Side-chain swaps in an antibody against a lettuce helical protein

The surface covered by this antibody was mostly helical, a hydrophobic patch bordered by acidic side chains. It belonged to a Lactuca (lettuce) protein with a bifunctional inhibitor/plant lipid transfer protein/seed storage helical domain. All structures and binding changes here were computed, and none was measured.

Target: MNVPYVYGIAMILFGTLLLVKTQGGITSLYCDIEKLIPCLQYGDPAVRPPSRDSECCINIREQEPCLCMFWRDPEFQEEFDTPGALRVARFCRITLPNAAICG

Starting antibody Fv: VH: QVQLVQSGSELKKPGASVKVSCKASGYNPRIQFYNWVRQAPGQGLEWMGWIVTGFDASTYAQGFTGRFVFSLDTSVSTAYLQISSLKAEDTAVYYCARIRRSDSSNSFLLLGMAVWGQGTTVTVSS VL: DIQMTQSPSTLSASVGDRVTITCRASQSVRKKVAWYQQKPGKAPKLLIYKASTLQSGVPSRFSGSGSGTEFTLTISSLQPDDFATYYCQQFYYFRGTFGQGTKLEIK

The predicted pose of the binder on its target:
């Protein structure tokens, strides 16, 4: 396990150990939407698509079990239905949240 | 809480270079979004682009892909704009600005530029 | 890039008037629009984000509406302090684009 990834998980467990009840259950302690920030750059079509080993793809794949929780937040819901999100999903081989999957 | 303090006004000759600094003070999140905005005398606001911690490259608006370079020194919480080969039409006020953070624990939404530096006037004349 | 067209370019009004400034996007930007106020010699000030959400500390006489391609900024009862230039900005891609501005002059 790489030290940065272990540290990130530990930081979630020790620095943000708040169990927040949301609609449909308890928020996972390892879910961190800030891990998706490197993926935002691919919203610019002039940027080359992400590689499978990019920080974006590694992080969104780690966070894939959390995407429905993020999607249920109205502030983030439409971010998953953008050309950039579709591009990231294609190149990172993840399934984007939507009403059929998360509803 | 966060303040952006820019470097002082500059008077330059054509062909010179200038480097404008934008220092953040107060609480400073690990991921930082710095926008640069130009305003020529008597003109409107012009988005130049931005630099974000952890992105592969800066994003430059059309017209700013040549002589304009953004950089970031996270160790001193400072963003920089460098303009090379200055021309008279580069005379303007240059602002740095940061996006509004979400009210939730999620801090990356593009919700507008809530924090602005005071502006740096660059004057290019012979 | 997405074009943002503001109207009117200049607006003259009296204290107490209700004023409306319009911004049109060249394609849908959903609700990803912010409004700014700028006074001479000062940095812009964020008024509205997400098309209609009022920034903290902004007086409630300011309001925003719209989605898709048409957006409005409304001042319900104009005050002397509201004499300024107003800008809309879109953030649909990561490529922000400002409208050209509306100068609000008090009669």

Numbering runs sequentially along each chain. Antibody residues are marked heavy or light, and unmarked residues are the target's. Each design was built on and compared with the baseline, the best sequence up to that point.

The first design combined heavy G54R, S102A and F108M with light K32L. Heavy Gly54 had grazed Gln41, heavy Ser102 had hydrogen-bonded to Glu75, heavy Phe108 had covered Ile33, Ile37, Leu40 and Phe76, and light Lys32 had paired with Glu79. It ranked far worse, with no reliable placement on the target. Losing both an aromatic ring and a salt bridge may have been too much.

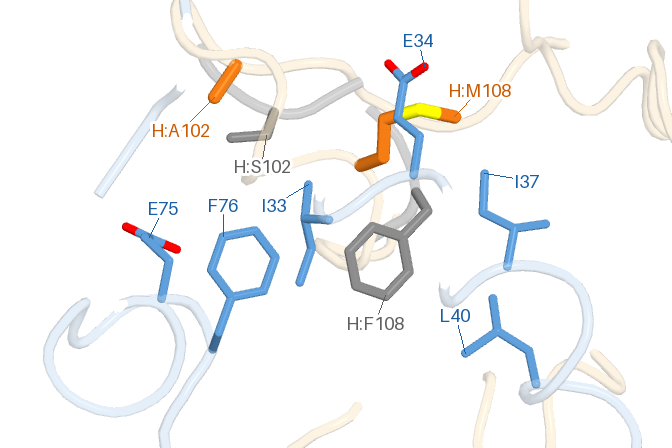
Heavy F108M and S102A near Ile33, Ile37, Leu40, Glu75 and Phe76, with old side chains gray, new ones orange and target residues blue. Each close-up shows one of several predicted models, with close polar atoms joined by dashes; some don't hold up in repeat predictions, and the text doesn't count them.

Next came heavy R30I, I31L and D56N with light Y93N. The heavy residues had met Glu34 faintly, Ile37 closely and Gln41 through a backbone hydrogen bond, respectively, while light Tyr93 lay against Pro83. Predicted affinity decreased sharply. No dependable complex emerged to show why.

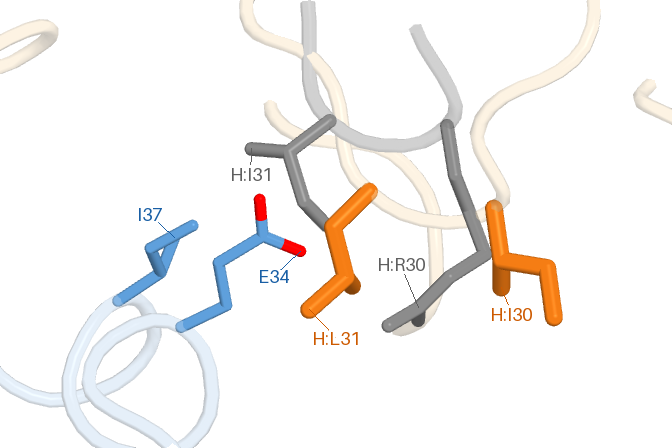
Heavy I31L and R30I beside Glu34 and Ile37.

Heavy S102A was then tried alone, removing the hydroxyl that bonded to Glu75. Predicted affinity was essentially unchanged. Alanine made no lasting contact, so that bond appeared dispensable.

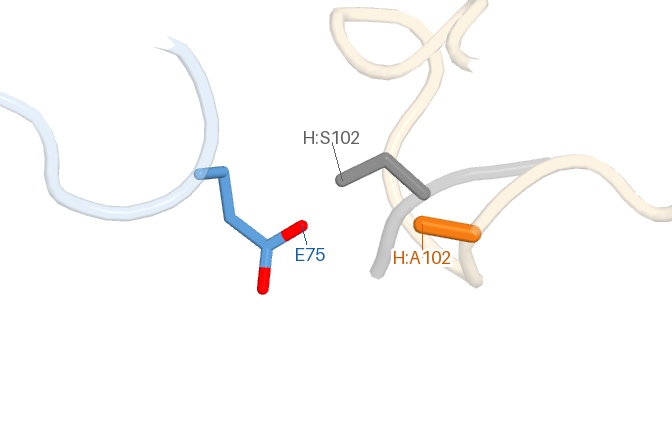
Heavy S102A beside Glu75.

Heavy F55Y, S102D, N106Y and L109S followed. In the CDR-H2 loop, heavy Phe55 had rested on Ile37, Pro38, Leu40 and Gln41. In CDR-H3, heavy Ser102 had bonded to Glu75, heavy Asn106 had touched Ile33, and heavy Leu109 had lain against Glu75, Phe76 and Glu79. This design ranked better and became the baseline.

The antibody shifted, and heavy Tyr55 hydrogen-bonded to the backbone of Glu34 and Lys35 while still covering Ile37 and Pro38. Heavy Tyr106 spanned Ile33 and Phe76, heavy Trp50 reached Leu40 and heavy Val52 reached Ile37, whereas the other two new residues contributed little contact. Tyrosine, a ring with a polar tip, plausibly suited the edges of the hydrophobic patch, although no swap was isolated.

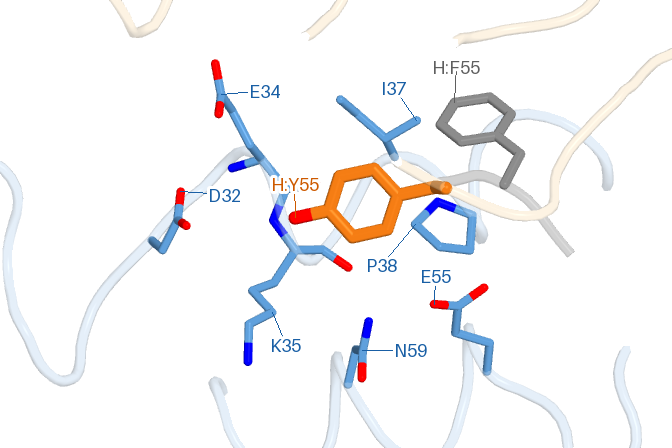
Heavy F55Y near Glu34, Lys35, Ile37 and Pro38, with the old antibody laid onto the new pose.

Heavy Y55F and Y106N reversed both tyrosines, alongside heavy I31V, at a residue touching Glu34 and Ile37, and heavy M113L, away from the interface. The design was predicted to bind more weakly. The antibody moved again: heavy Phe55 returned to Leu40 and Gln41 without the backbone bonds, and heavy Asn106 missed Phe76. This supported a role for the tyrosines.

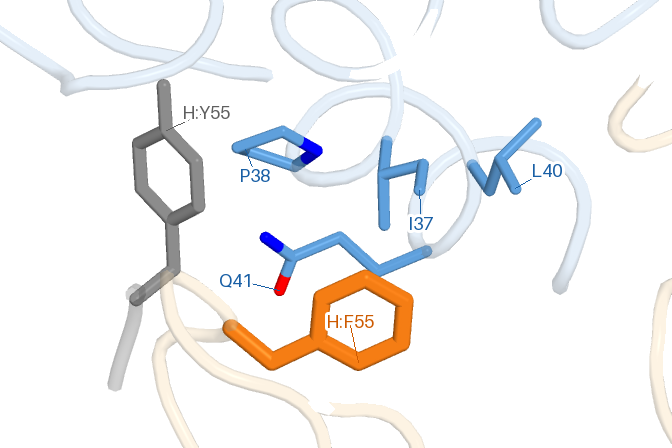
Heavy Y55F near Ile37, Pro38, Leu40 and Gln41, with the old antibody laid onto the new pose.

Heavy R100E reversed the charge of a CDR-H3 residue with no stable target contact. Predicted affinity increased, and the swap joined the baseline. Glutamate did not engage the target either, though heavy Phe108 regained a contact with Ile33. An indirect effect on the loop was possible, but the contacts gave no clear explanation.

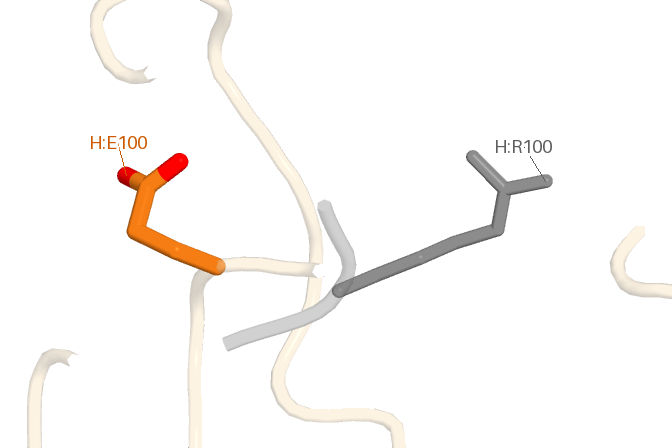
Heavy R100E, with the old antibody laid onto the new pose and no target residue close enough to draw.

Another design joined heavy Y55G and A57V to light R95W. Heavy Tyr55 had supplied its ring and backbone bonds, heavy Ala57 had skimmed Pro38 and Gln41, and light Arg95 had formed a salt bridge with Asp44. It ranked far worse. In a shifted pose, heavy Val57 met Ile37 and Gln41 and light Trp95 met Pro45, but heavy Gly55 hardly reached the target. The new packing apparently could not replace the ring and the charge pair.

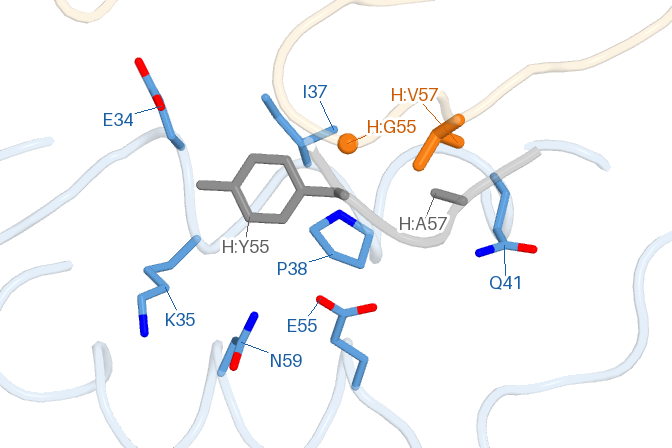
Heavy Y55G and A57V near Glu34, Lys35, Ile37, Pro38 and Gln41.

Heavy E100R and S109P were tested with light R30K and Y93N. Heavy Glu100 had made no contact, heavy Ser109 had by now bonded to Glu75, light Arg30 had engaged Glu78 and Asp81, and light Tyr93 had covered Gly43, Thr82 and Pro83. The ranking stayed about level. Heavy Pro109 lost the bond, but light Lys30 paired with Asp81 and light Asn93 bonded to the backbone of Gly43 and Gly84. Gains and losses may have cancelled.

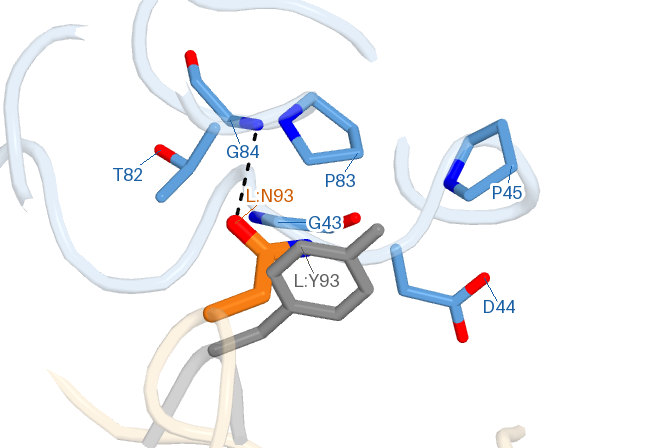
Light Y93N near Gly43, Thr82, Pro83 and Gly84.

Light Y93G alone removed the CDR-L3 ring from Gly43, Thr82 and Pro83. Predicted affinity decreased. Glycine only brushed Leu40 and Glu79, and light Arg30 lost its bond to the Glu78 backbone. In this setting, nothing seemed to compensate for the missing ring.

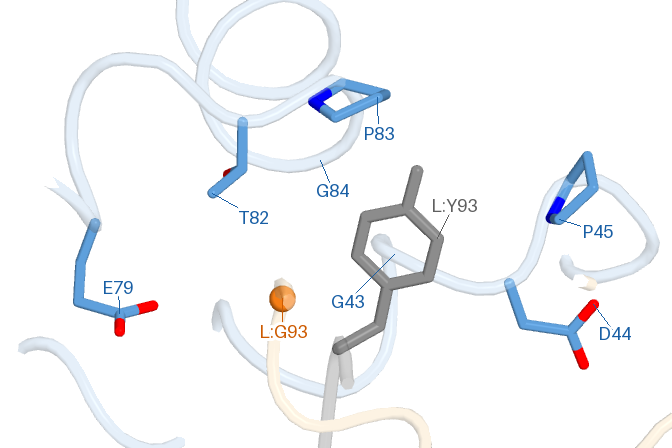
Light Y93G near Gly43, Glu79, Thr82 and Pro83.

The same swap was combined with light F94A, at a ring resting on Leu40, and heavy D103G and S104D, at residues without lasting contacts. The design ranked far worse and could not be placed with confidence. Stripping adjacent rings probably removed too much packing surface.

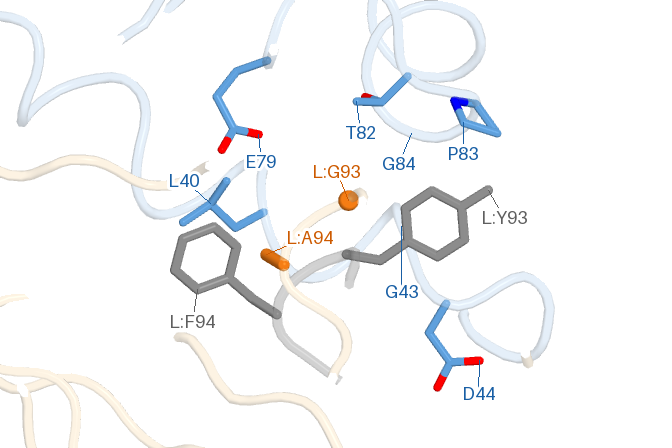
Light Y93G and F94A near Leu40, Gly43, Thr82 and Pro83.

Heavy D103Y and S104D altered those same noncontacting positions, while heavy Y106G removed the ring over Ile33 and Phe76. Binding was predicted to be weaker. Heavy Gly106 lost touch with the target and heavy Tyr103 only grazed Glu34, suggesting that a ring elsewhere in the loop was no substitute.

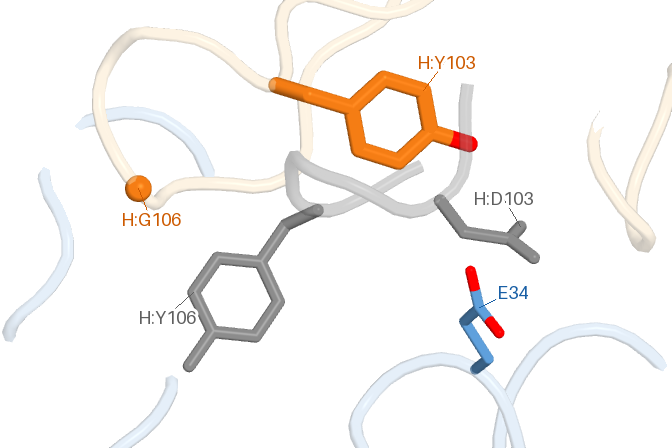
Heavy Y106G and D103Y with Glu34, the old antibody laid onto the new pose.

Heavy Y55F, which deleted the hydroxyl near Glu34 and Lys35, came next with heavy S104D, off the interface, and light R30N, at the salt bridge to Glu78. This design ranked worse. Heavy Phe55 kept its packing without the hydrogen bonds, and light Asn30 bonded to Glu78 but offered no charge. Either loss could have mattered.

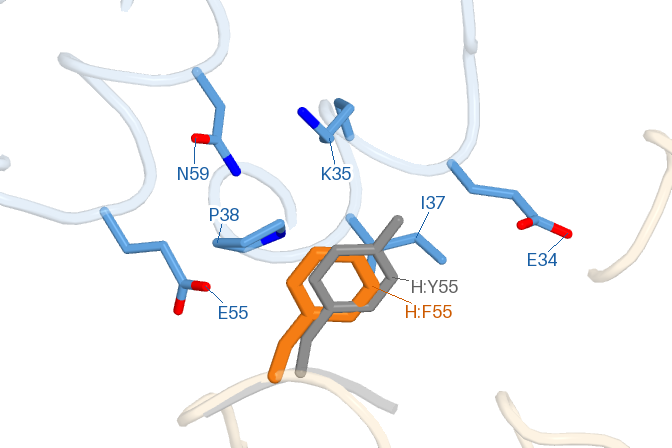
Heavy Y55F near Glu34, Lys35, Ile37 and Pro38.

Heavy W50F, D56N and F108M were made together. Heavy Trp50 had contacted Leu40 and Gln41, heavy Asp56 had lain loosely by Gln41 and Glu55, and heavy Phe108 had sat among Ile33, Leu36, Ile37, Leu40 and Phe76. Predicted affinity fell steeply, and no trustworthy pose remained. A smaller ring and a flexible methionine may have covered the hydrophobic patch poorly.

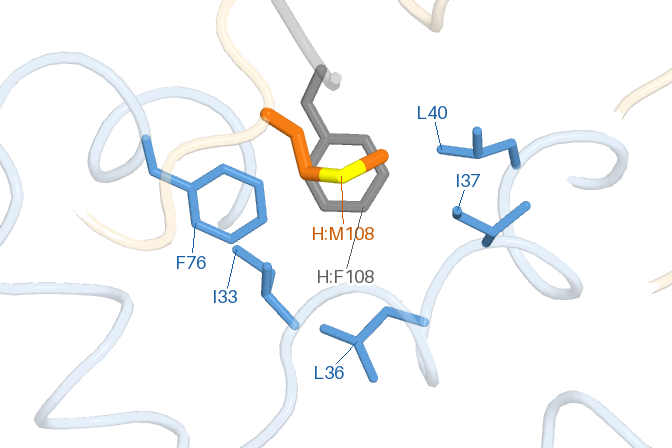
Heavy F108M among Ile33, Leu36, Ile37, Leu40 and Phe76.

Heavy I31V shortened a residue touching Glu34, while heavy Y55F and Y106G again altered the tyrosines by the Glu34 backbone and Phe76. The design was predicted to bind more weakly. Heavy Val31 kept its contact, so the vanished backbone bonds and the missing ring were likelier causes.

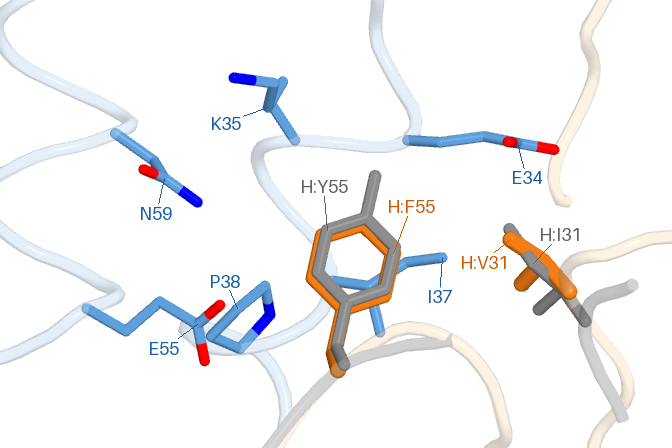
Heavy Y55F and I31V near Glu34, Lys35, Ile37 and Pro38.

Heavy A57G accompanied light Y93F and F94M. Heavy Ala57 had been at the fringe of Pro38 and Gln41, light Tyr93 against Gly43, Thr82 and Pro83, and light Phe94 on Leu40. The design ranked far worse, with no convincing pose. Loss of the ring on Leu40 was one possible cause.

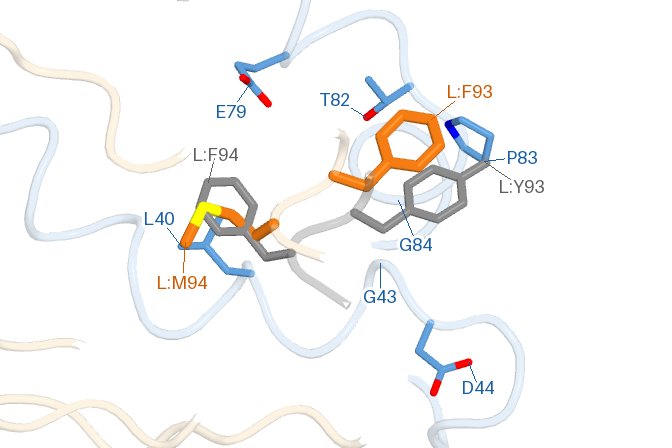
Light Y93F and F94M near Leu40, Gly43, Thr82 and Pro83.

Heavy L110F was combined with light Y92V and Y93G. Heavy Leu110 had made no lasting contact, light Tyr92 had touched Thr82, and light Tyr93 had covered Gly43, Thr82 and Pro83. The design was predicted to bind more tightly and became the baseline.

Heavy Phe110 and light Val92 made only glancing contacts, but light Gly93 formed a backbone hydrogen bond with Glu79, light Arg30 bonded to Gln77, and light Lys32 settled against Glu78. Trimming both tyrosines may have let the light chain fit the acidic helix more closely. Since light Y93G alone had ranked worse, its effect evidently depended on one or both companion swaps.

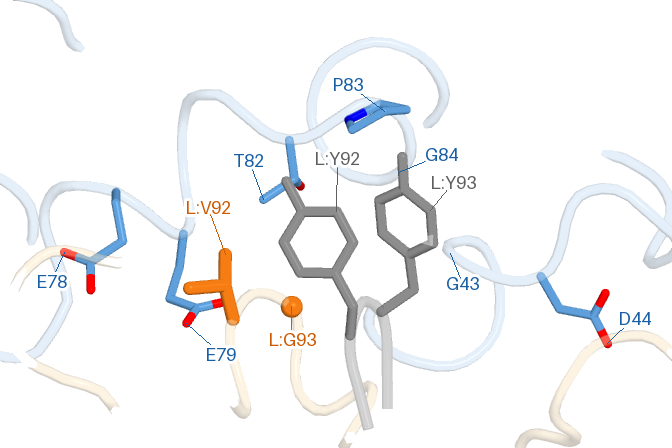
Light Y93G and Y92V near Glu78, Glu79, Thr82 and Pro83.

Heavy Y106I and F108L with light F94I exchanged rings for branched side chains. The heavy rings had shared Ile33 and Phe76, heavy Phe108 also touching Glu34 and Ile37, and the light ring had covered Leu40. Predicted affinity decreased. Most contacts survived, but heavy Ile106 lost Ile33 and heavy Leu108 lost Glu34, suggesting that reach mattered as well as hydrophobicity.

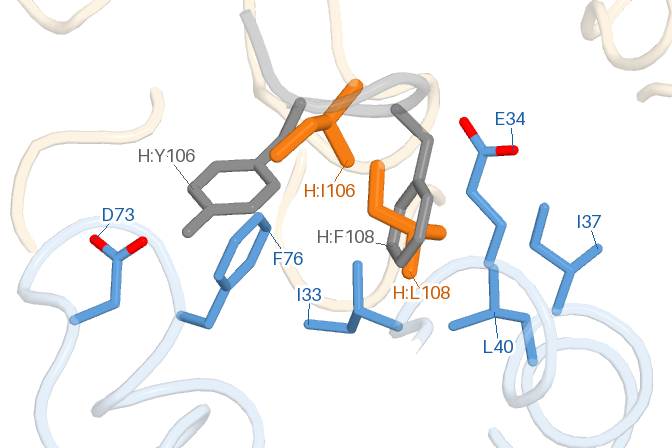
Heavy F108L and Y106I near Ile33, Glu34, Ile37 and Phe76.

The best design overall carried heavy F55Y, R100E, S102D, N106Y, L109S and L110F with light Y92V and Y93G. It ranked far better than the start, although its predicted interface was only moderately confident.

Final antibody Fv: VH: QVQLVQSGSELKKPGASVKVSCKASGYNPRIQFYNWVRQAPGQGLEWMGWIVTGYDASTYAQGFTGRFVFSLDTSVSTAYLQISSLKAEDTAVYYCARIERDDSSYSFSFLGMAVWGQGTTVTVSS VL: DIQMTQSPSTLSASVGDRVTITCRASQSVRKKVAWYQQKPGKAPKLLIYKASTLQSGVPSRFSGSGSGTEFTLTISSLQPDDFATYYCQQFVGFRGTFGQGTKLEIK

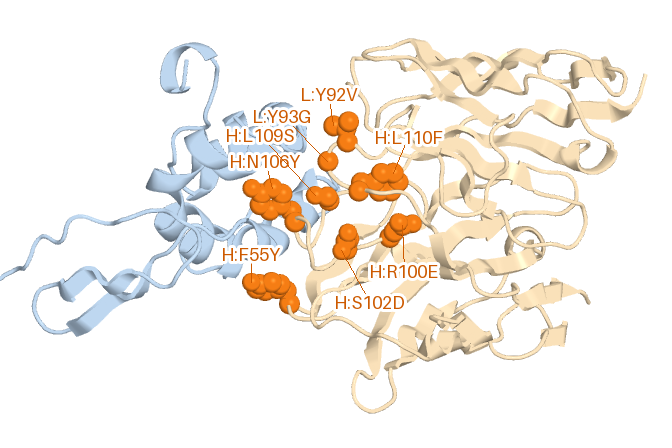
The final complex, with the target pale blue, the antibody pale orange and side chains that differ from the start as orange spheres.

The predictions favored aromatic cover for the hydrophobic patch: heavy Tyr106 and Phe108 over Ile33 and Phe76, heavy Trp50 and light Phe94 on Leu40, and heavy Tyr55 on Ile37 and Pro38, with a hydroxyl for the Glu34 backbone. They also favored positive charges around the acidic border, with heavy Arg30 and Arg101 at Glu34, light Lys50 at Glu75, light Arg30 and Lys32 at Glu78 and Glu79, and light Arg95 near Asp44. Glycine at light position 93 was favored only alongside its companion swaps. The changes to avoid, judged mostly from combined swaps, were shrinking or removing the central rings, deleting the heavy Tyr55 hydroxyl and neutralizing the basic residues facing the acidic border.